Client: Which surface of the target does this binder cover? The target is a DUF4440 domain-containing protein from Burkholderiales, and the binder is an 81-residue minibinder.

Target: MAEPLQNVTALPSDLLAAMQARRQALLQMDLERIAPLLDESLRYTHSNGACEDKAGYLAALRRGDYRYHAIDEQPVQAWPLGDGFWTTGEVRMQAIVHGRERHMHNRFLGVWRRTPTGLCLAAYCATPLAAR

Starting binder: GYEEVFADPNLTEDERKKMAEIFPLVMKKIKEAGGDPDPNELEDIVYDTMDEMPEDFLPEEDGYEYHVFIQHRAAKAKLAQ

The predicted pose of the binder on its target:
């Protein structure tokens, strides 16, 4: 029976690197670095319920619908899923979304699939957490 | 009033009352927009309505964005119609 993986310092190094690469690419709005981290089957659900596939998510970033200034993912837990992983945790973000500054605090669930080029995000869902 | 719509242990009584005050304005804008906005259109309606309120009516400081509580209730109320 597979045991749960631990927090950030205990995460597998390839998963940690992929998550860090995604955060950095988003902060720099580097679409060339973002795209290969996204699985072709991506379903990305934002905290407002809007859902995008890979093409839609990349188009939204290209348009400037989302511009991230800070992304702090902690705590993070991960479990094996085949040769990939699923993750849960909390994220705090500062972003401009459709021209409005937003401070977001969400619980997330993510799925990372292993591909020949590495781990790619295949599913993501965010649920808002109450202010505390 | 609409305070029961915002009965949530994570909201203060003041926050609940303020959300209940803005909620009918949000629902009116939903009706004016044709009654079936998608999630991004609904979010825009909520933000537009919040912008019409006095400055700092529901300030967004450290943590949860208050528009989410309003938007989720508006979406639920829309489905019940």
């Amino acid at each position: 029976m597979a045991e749960p993986l631990q927090n950030v310092t205990a995460l597998p190094s390839d998963l940690l690197a992929a998550m860090q690469a995604r955060r950095q690419a988003l902060l720099q709005m580097d679409l060339e670095r973002i795209a290969p981290l996204l699985d072709e089957s991506l379903r990305y659900t934002h905290s407002n319920g809007a859902c995008e596939d890979k093409a839609g998510y990349l188009a939204a970033l290209r348009r400037g619908d989302y511009r991230y200034h800070a992304i702090d993912e902690q705590p993070v837990q991960a479990w094996p899923l085949g040769d990939g992983f699923w993750t849960t945790g909390e994220v705090r973000m500062q972003a401009i979304v459709h021209g409005r500054e937003r401070h977001m605090h969400n619980r997330f669930l993510g799925v990372w699939r292993r591909t020949p080029t590495g781990l790619c995000l295949a599913a993501y869902c965010a649920t808002p957490l109450a202010a505390r | 009033g609409y305070e029961e719509v915002f009965a949530d242990p994570n909201l203060t009584e003041d926050e609940r009352k303020k959300m209940a005050e803005i909620f009918p304005l949000v629902m009116k804008k939903i009706k004016e927009a044709g009654g079936d906005p998608d999630p991004n259109e609904l979010e825009d309606i909520v933000y537009d309505t919040m912008d019409e309120m006095p400055e700092d009516f529901l300030p967004e400081e450290d943590g949860y964005e208050y528009h989410v509580f309003i938007q989720h209730r508006a979406a639920k109320a829309k489905l019940a119609q």

Consultant: Binder helix 3 lies against the target's N48 to A50 and its H98, R100 and R102, while helix 4 covers the target's P128, A130 and A131. Every structure and binding outcome here is predicted, with nothing measured.

Client: The first edit is M to N at position 53, a binder loop residue with no lasting target contact. Is it predicted to improve on the start?

Consultant: No, a step backward. Asparagine makes no lasting contact either, so the interface doesn't explain it.

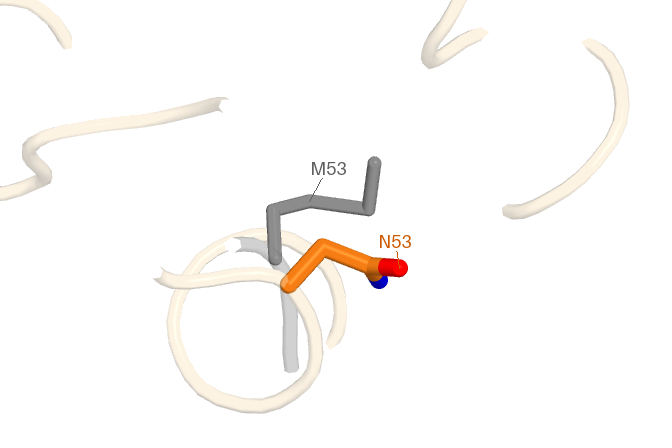
M to N at position 53, with the old side chain gray and the new orange; target residues, blue in close-ups, are too distant to appear. Dashes in these pictures mark polar contacts in a single prediction; the text follows the consensus of the predictions, so the two can differ.

Client: Q71 in helix 4 only grazes the target's N48. Does Q to M at position 71 improve predicted binding?

Consultant: Yes, and this design becomes the current lead. M71 has no stable partner, but the binder shifts: its E61 hydrogen-bonds to target H103, and its Y66 meets target P128 as its V68 lets go. The benefit seems indirect.

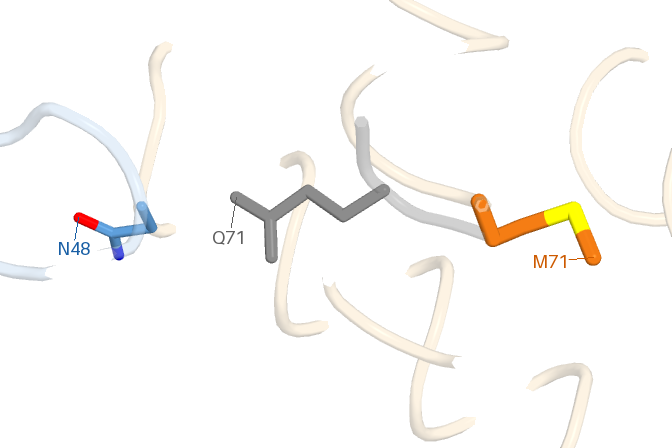
Q to M at position 71, beside target N48.

Client: E65 in helix 4 touches target M104 and forms a salt bridge with target R102. Does E to R at position 65 help or harm?

Consultant: It harms predicted binding badly. Arginine keeps only M104, and its positive charge probably repels R102. A new backbone hydrogen bond between binder N10 and target R132 doesn't compensate.

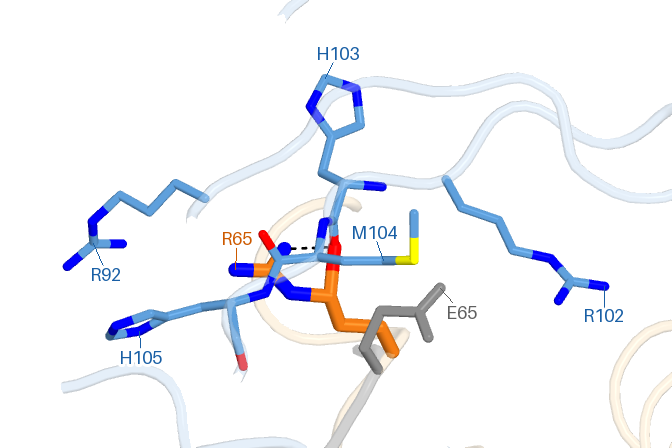
E to R at position 65, with target R102, M104 and their neighbors.

Client: E43 in helix 3 hydrogen-bonds to target N48 and pairs with target R102. Is E to Q at position 43 predicted to beat the current lead?

Consultant: No, it falls behind. Glutamine still rests against N48 but loses both the hydrogen bond and the salt bridge. The shapes are similar, so the charge likely matters.

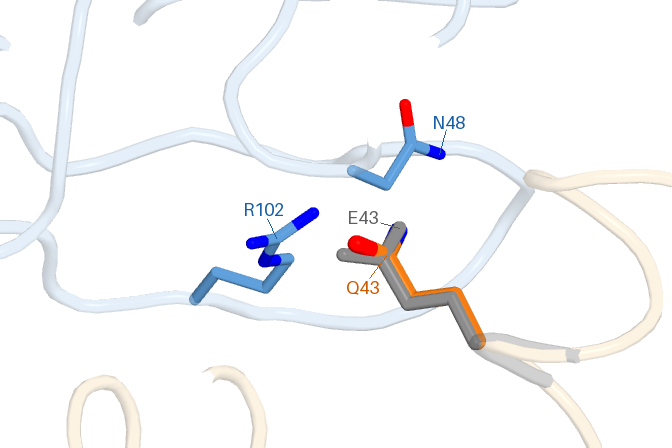
E to Q at position 43, with target N48 and R102.

Client: In a binder loop, E61 hydrogen-bonds to target H103 and D62 brushes target A131. Do E to Y at position 61 and D to G at position 62 improve binding?

Consultant: No, a large predicted regression, with no reliable placement of the binder. Losing two acids near a basic surface or loosening the loop could be responsible, but the edits can't be separated.

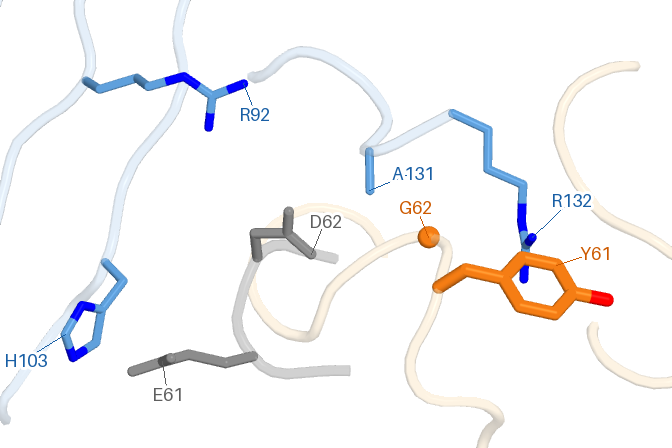
E to Y at position 61 and D to G at position 62, overlaid on the earlier pose near target H103 and A131.

Client: The binder's loop residue N10 touches target A130, and its P39 in helix 3 sits on target N48, G49 and A50. Do N to P at position 10 and P to D at position 39 help or harm?

Consultant: Together they harm modelled binding. Binder P10 leaves A130, which binder P9 picks up, while D39 keeps proline's partners. A charge may suit that uncharged patch poorly, though either edit could be responsible.

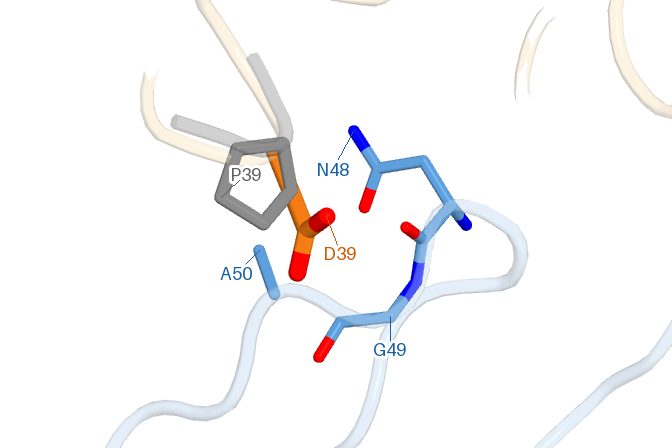
P to D at position 39, against target N48, G49 and A50.

Client: The binder's D48, in helix 3, forms a salt bridge with target R100. Is D to Q at position 48 expected to be an improvement?

Consultant: No, a long step backward. The binder has no dependable pose, which suggests that this charge pair anchors it.

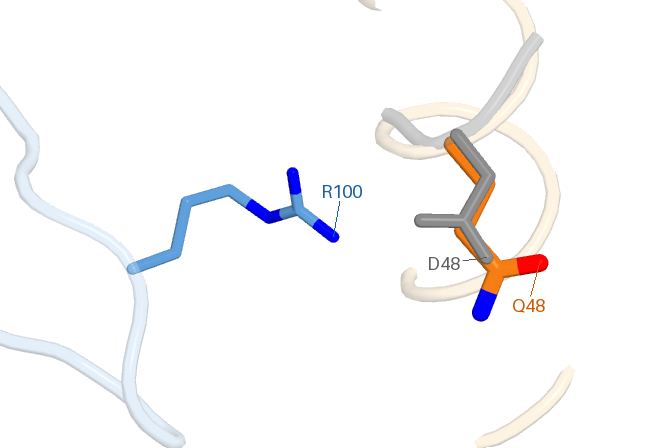
D to Q at position 48, overlaid on the earlier pose beside target R100.

Client: Back to binder E43, the partner of target N48 and R102. Does E to K at position 43 improve predicted binding?

Consultant: No, a severe regression, and the binder's placement becomes uncertain. Lysine would put a positive charge near R102, plausibly turning attraction into repulsion.

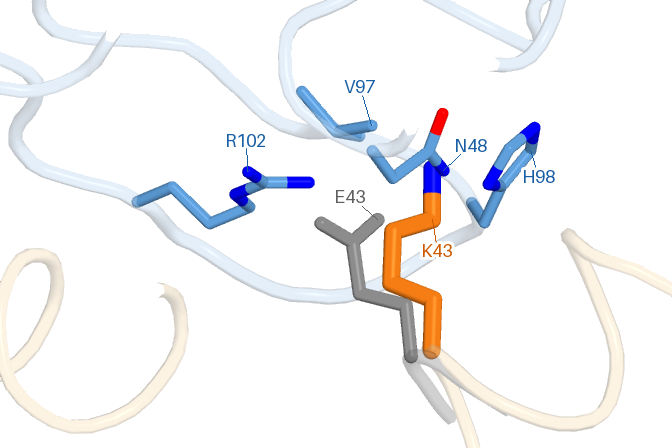
E to K at position 43, overlaid on the earlier pose near target N48, H98 and R102.

Client: Binder P39 lies across target N48 to A50. Tell me plainly whether P to V at position 39 helps or harms.

Consultant: It helps predicted binding and joins M71 in the current lead. Valine touches only A50, so added contact isn't the explanation. Perhaps it keeps a compact nonpolar surface while freeing the backbone from proline's ring.

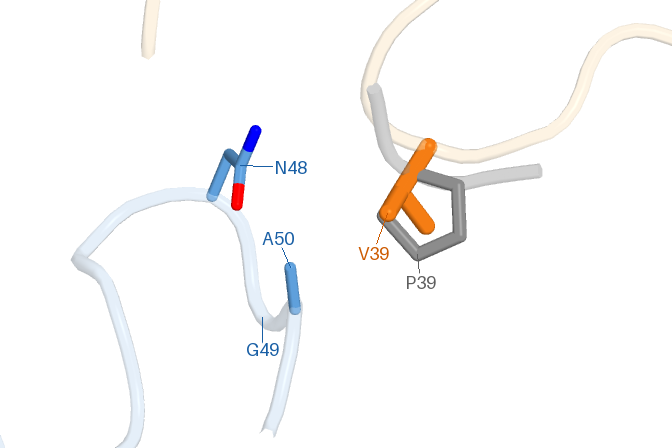
P to V at position 39, with target N48, G49 and A50.

Client: In helix 4, E65 contacts target R102 and M104, and F69 rests on target P128. Are E to N at position 65 and F to M at position 69 predicted to improve on the current lead?

Consultant: Yes, and both carry forward. Binder N65 keeps M104 and hydrogen-bonds to the target's N106 and H105 backbone, while M69 stays on P128. Binder D44 gains a hydrogen bond to target H98, though binder E43 and Y47 lose their polar links to R102. The short amide may suit that strand, but neither edit can take sole credit.

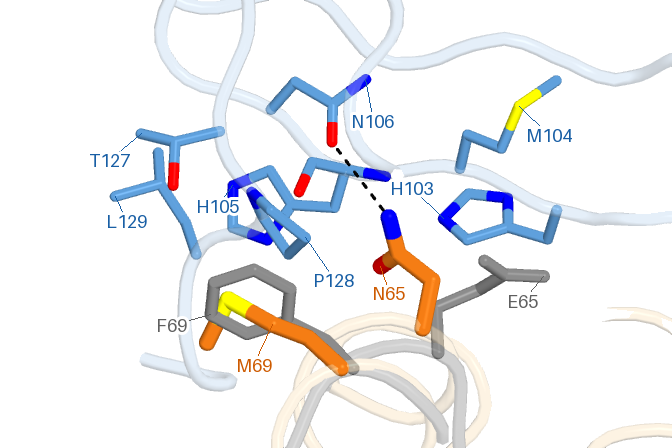
E to N at position 65 and F to M at position 69, with target M104, H105, N106 and P128.

Client: Binder E43 now touches just target N48, still with a hydrogen bond. Does E to V at position 43 improve binding?

Consultant: No, the prediction is far worse, with no trustworthy pose. Valine's side chain cannot hydrogen-bond, so glutamate's polar tip appears important even without its salt bridge.

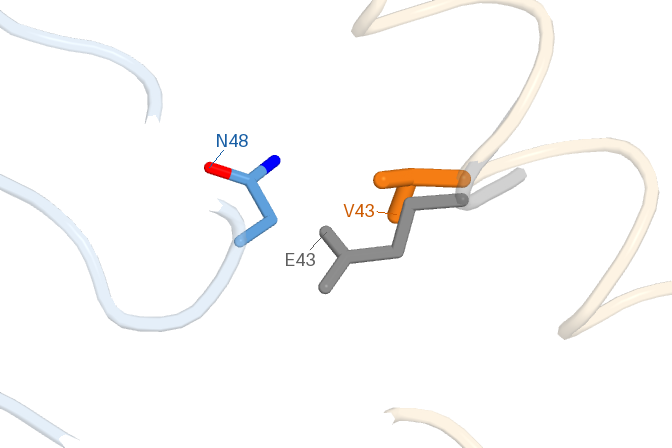
E to V at position 43, overlaid on the earlier pose beside target N48.

Client: Binder V39 now meets target N48 and A50. Does V to D at position 39 help or harm?

Consultant: It harms computed binding. Aspartate keeps N48 but loses A50, whose methyl group probably prefers a nonpolar neighbor.

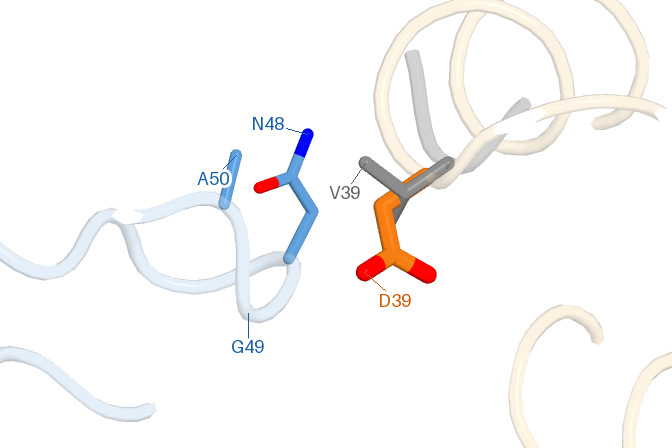
V to D at position 39, with target N48, G49 and A50.

Client: The binder's loop residue D62 now forms a salt bridge with target R92 and hydrogen-bonds to target H103 and H105, including a backbone bond. Is D to P at position 62 a predicted improvement?

Consultant: No, a major setback. Only packing against H105 survives, as one might expect from a residue with neither a charge nor a backbone NH.

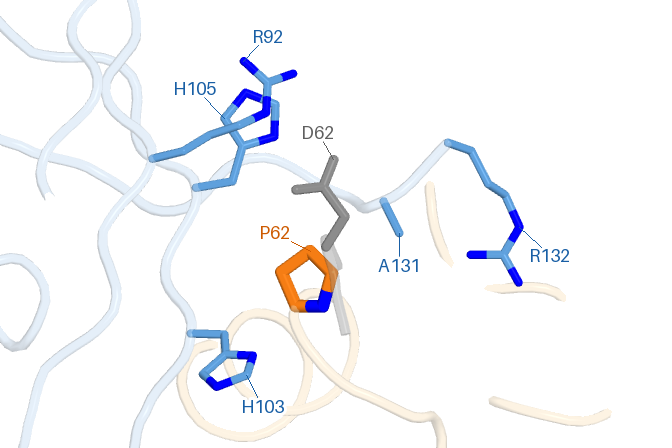
D to P at position 62, with target R92, H103 and H105.

Client: Next to D62 and its network, binder G63 skims target L129 to A131. Do D to E at position 62 and G to A at position 63 improve binding?

Consultant: No, a large predicted regression. E62 keeps the bridge to target R92 but loses the hydrogen bonds, and A63 touches A131. Binder D51 also loses its bridge to target R102. The longer acid may overreach, although alanine could contribute.

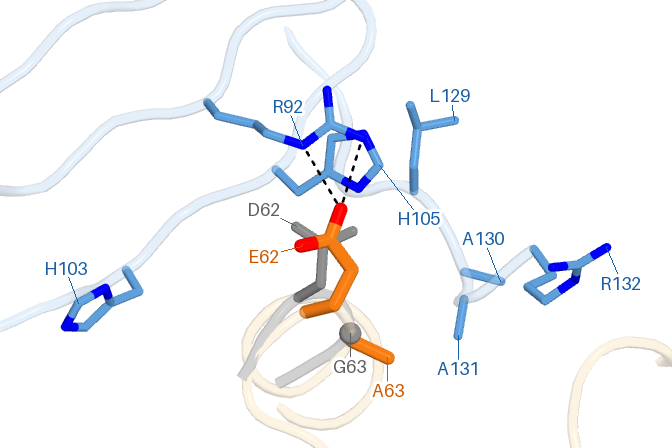
D to E at position 62 and G to A at position 63, with target R92, H105 and A131.

Client: D44 in helix 3 hydrogen-bonds to target H98. Does D to E at position 44 help or harm?

Consultant: It harms predicted binding. Glutamate only brushes target H98 and R102, and binder D62 loses its backbone bond with target H105. The charge is unchanged, so length is the likely problem.

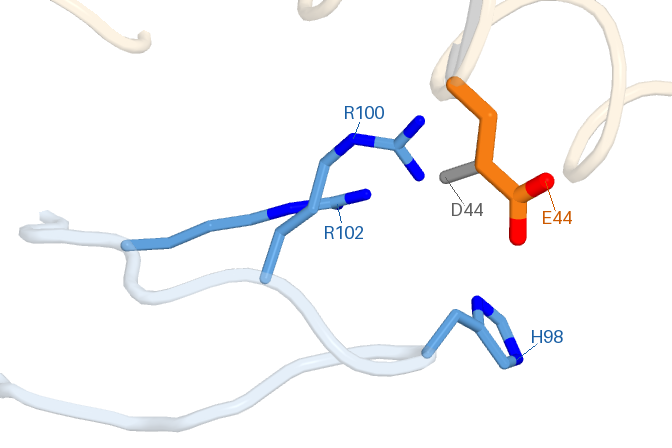
D to E at position 44, with target H98, R100 and R102.

Client: Y47 in helix 3 leans on target R102. Is Y to W at position 47 expected to beat the current lead?

Consultant: No, it falls far behind. Tryptophan still meets R102, but binder D44 stops nestling against target H98 and binder D62 loses its backbone bond with target H105. The larger ring may nudge the binder out of place.

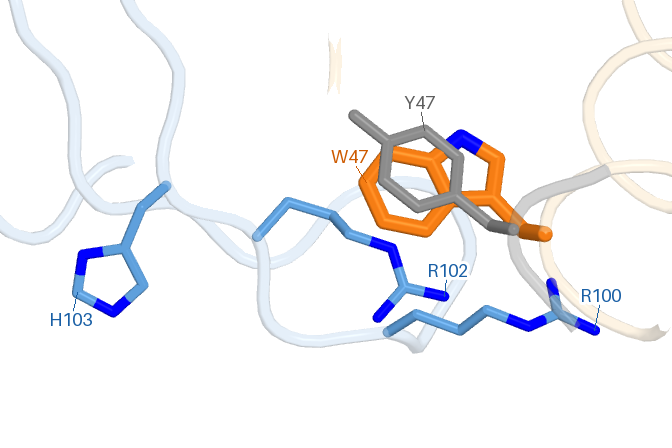
Y to W at position 47, with target R100, R102 and H103.

Client: Binder V39 touches target N48 and A50, while G63 skims target L129 to A131. Do V to I at position 39 and G to I at position 63 improve binding?

Consultant: No, predicted binding is about the same, so the current lead stays. I39 adds target G49, and I63 rests on A130. Both sites seem to tolerate bulk, which points toward E62 as the trouble in the design that paired it with A63.

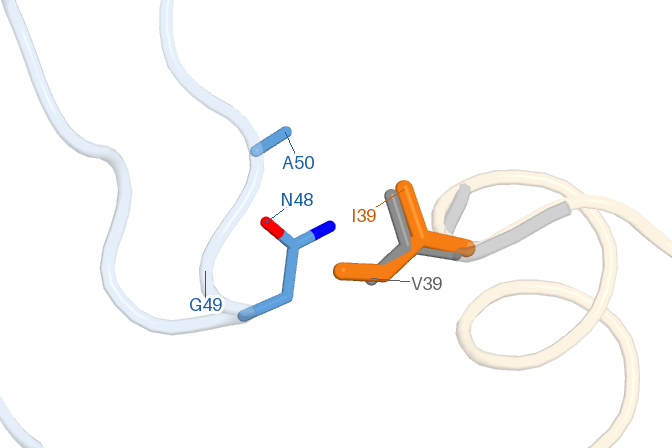
V to I at position 39, with target N48, G49 and A50.

Client: Binder D48 still pairs with target R100. Does D to N at position 48 help or harm?

Consultant: It greatly harms modelled binding, leaving no convincing pose. Asparagine is nearly aspartate's size, so this and the glutamine design both suggest that the negative charge is needed.

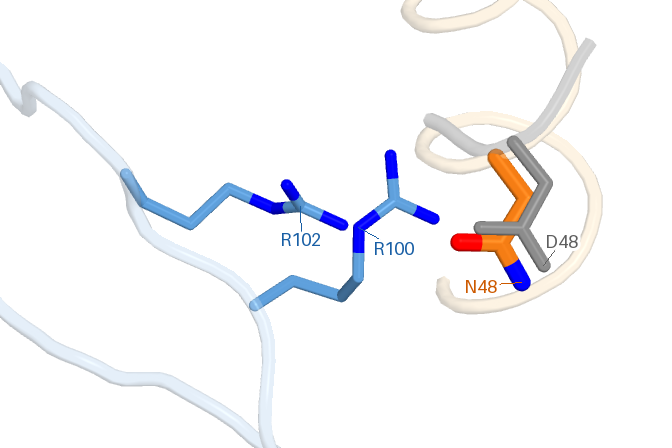
D to N at position 48, overlaid on the earlier pose near target R100 and R102.

Client: The binder's Y66, in helix 4, spans target P128, L129 and A130. Is Y to V at position 66 a predicted improvement?

Consultant: No, a big step backward. Valine reaches only A130 and is probably too small to cover this stretch. Binder E15 and E43 gain salt bridges to target R132 and R102, respectively, but binder D44 loses target H98 and binder D51 loses its bridge to R102.

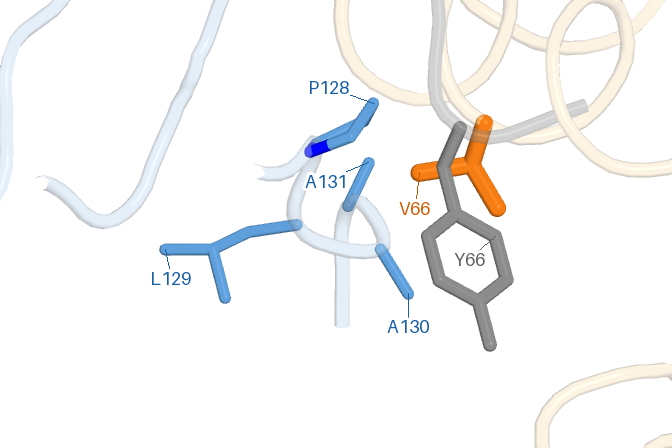
Y to V at position 66, with target P128 to A131.

Client: Which design is best overall?

Consultant: The one combining P to V at position 39, E to N at position 65, F to M at position 69 and Q to M at position 71. It is predicted to bind far better than the start, with a confidently modelled interface.

Final binder: GYEEVFADPNLTEDERKKMAEIFPLVMKKIKEAGGDPDVNELEDIVYDTMDEMPEDFLPEEDGYNYHVMIMHRAAKAKLAQ

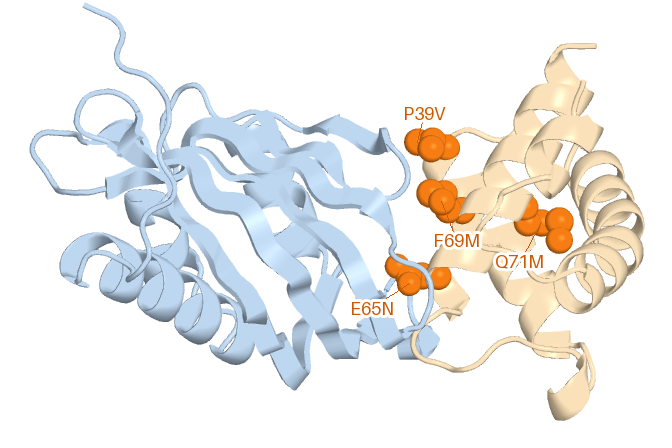
The final complex, with the target pale blue, the binder pale orange and the changed side chains as orange spheres.

Client: So what does this target want from a binder?

Consultant: The predictions favor precisely placed acids: binder D48 against target R100, E43 against target N48, D44 against target H98, and D62 among target R92, H103 and H105. Charge appears to matter at 43 and 48, and a short side chain at 44 and probably 62.

For packing, they favor tyrosine at binder position 47 against target R102, another at 66 across target P128 to A130, and valine or perhaps isoleucine at 39 beside target A50. Binder N65 and M69 are favored as a pair, offering hydrogen bonds to the target's strand and nonpolar cover for its P128, while M71 seems to help indirectly.

They disfavor positive charge at binder positions 43 and 65, neutral replacements at 43 and 48, aspartate at 39, proline at 62, a bulkier ring at 47 and a small side chain at 66.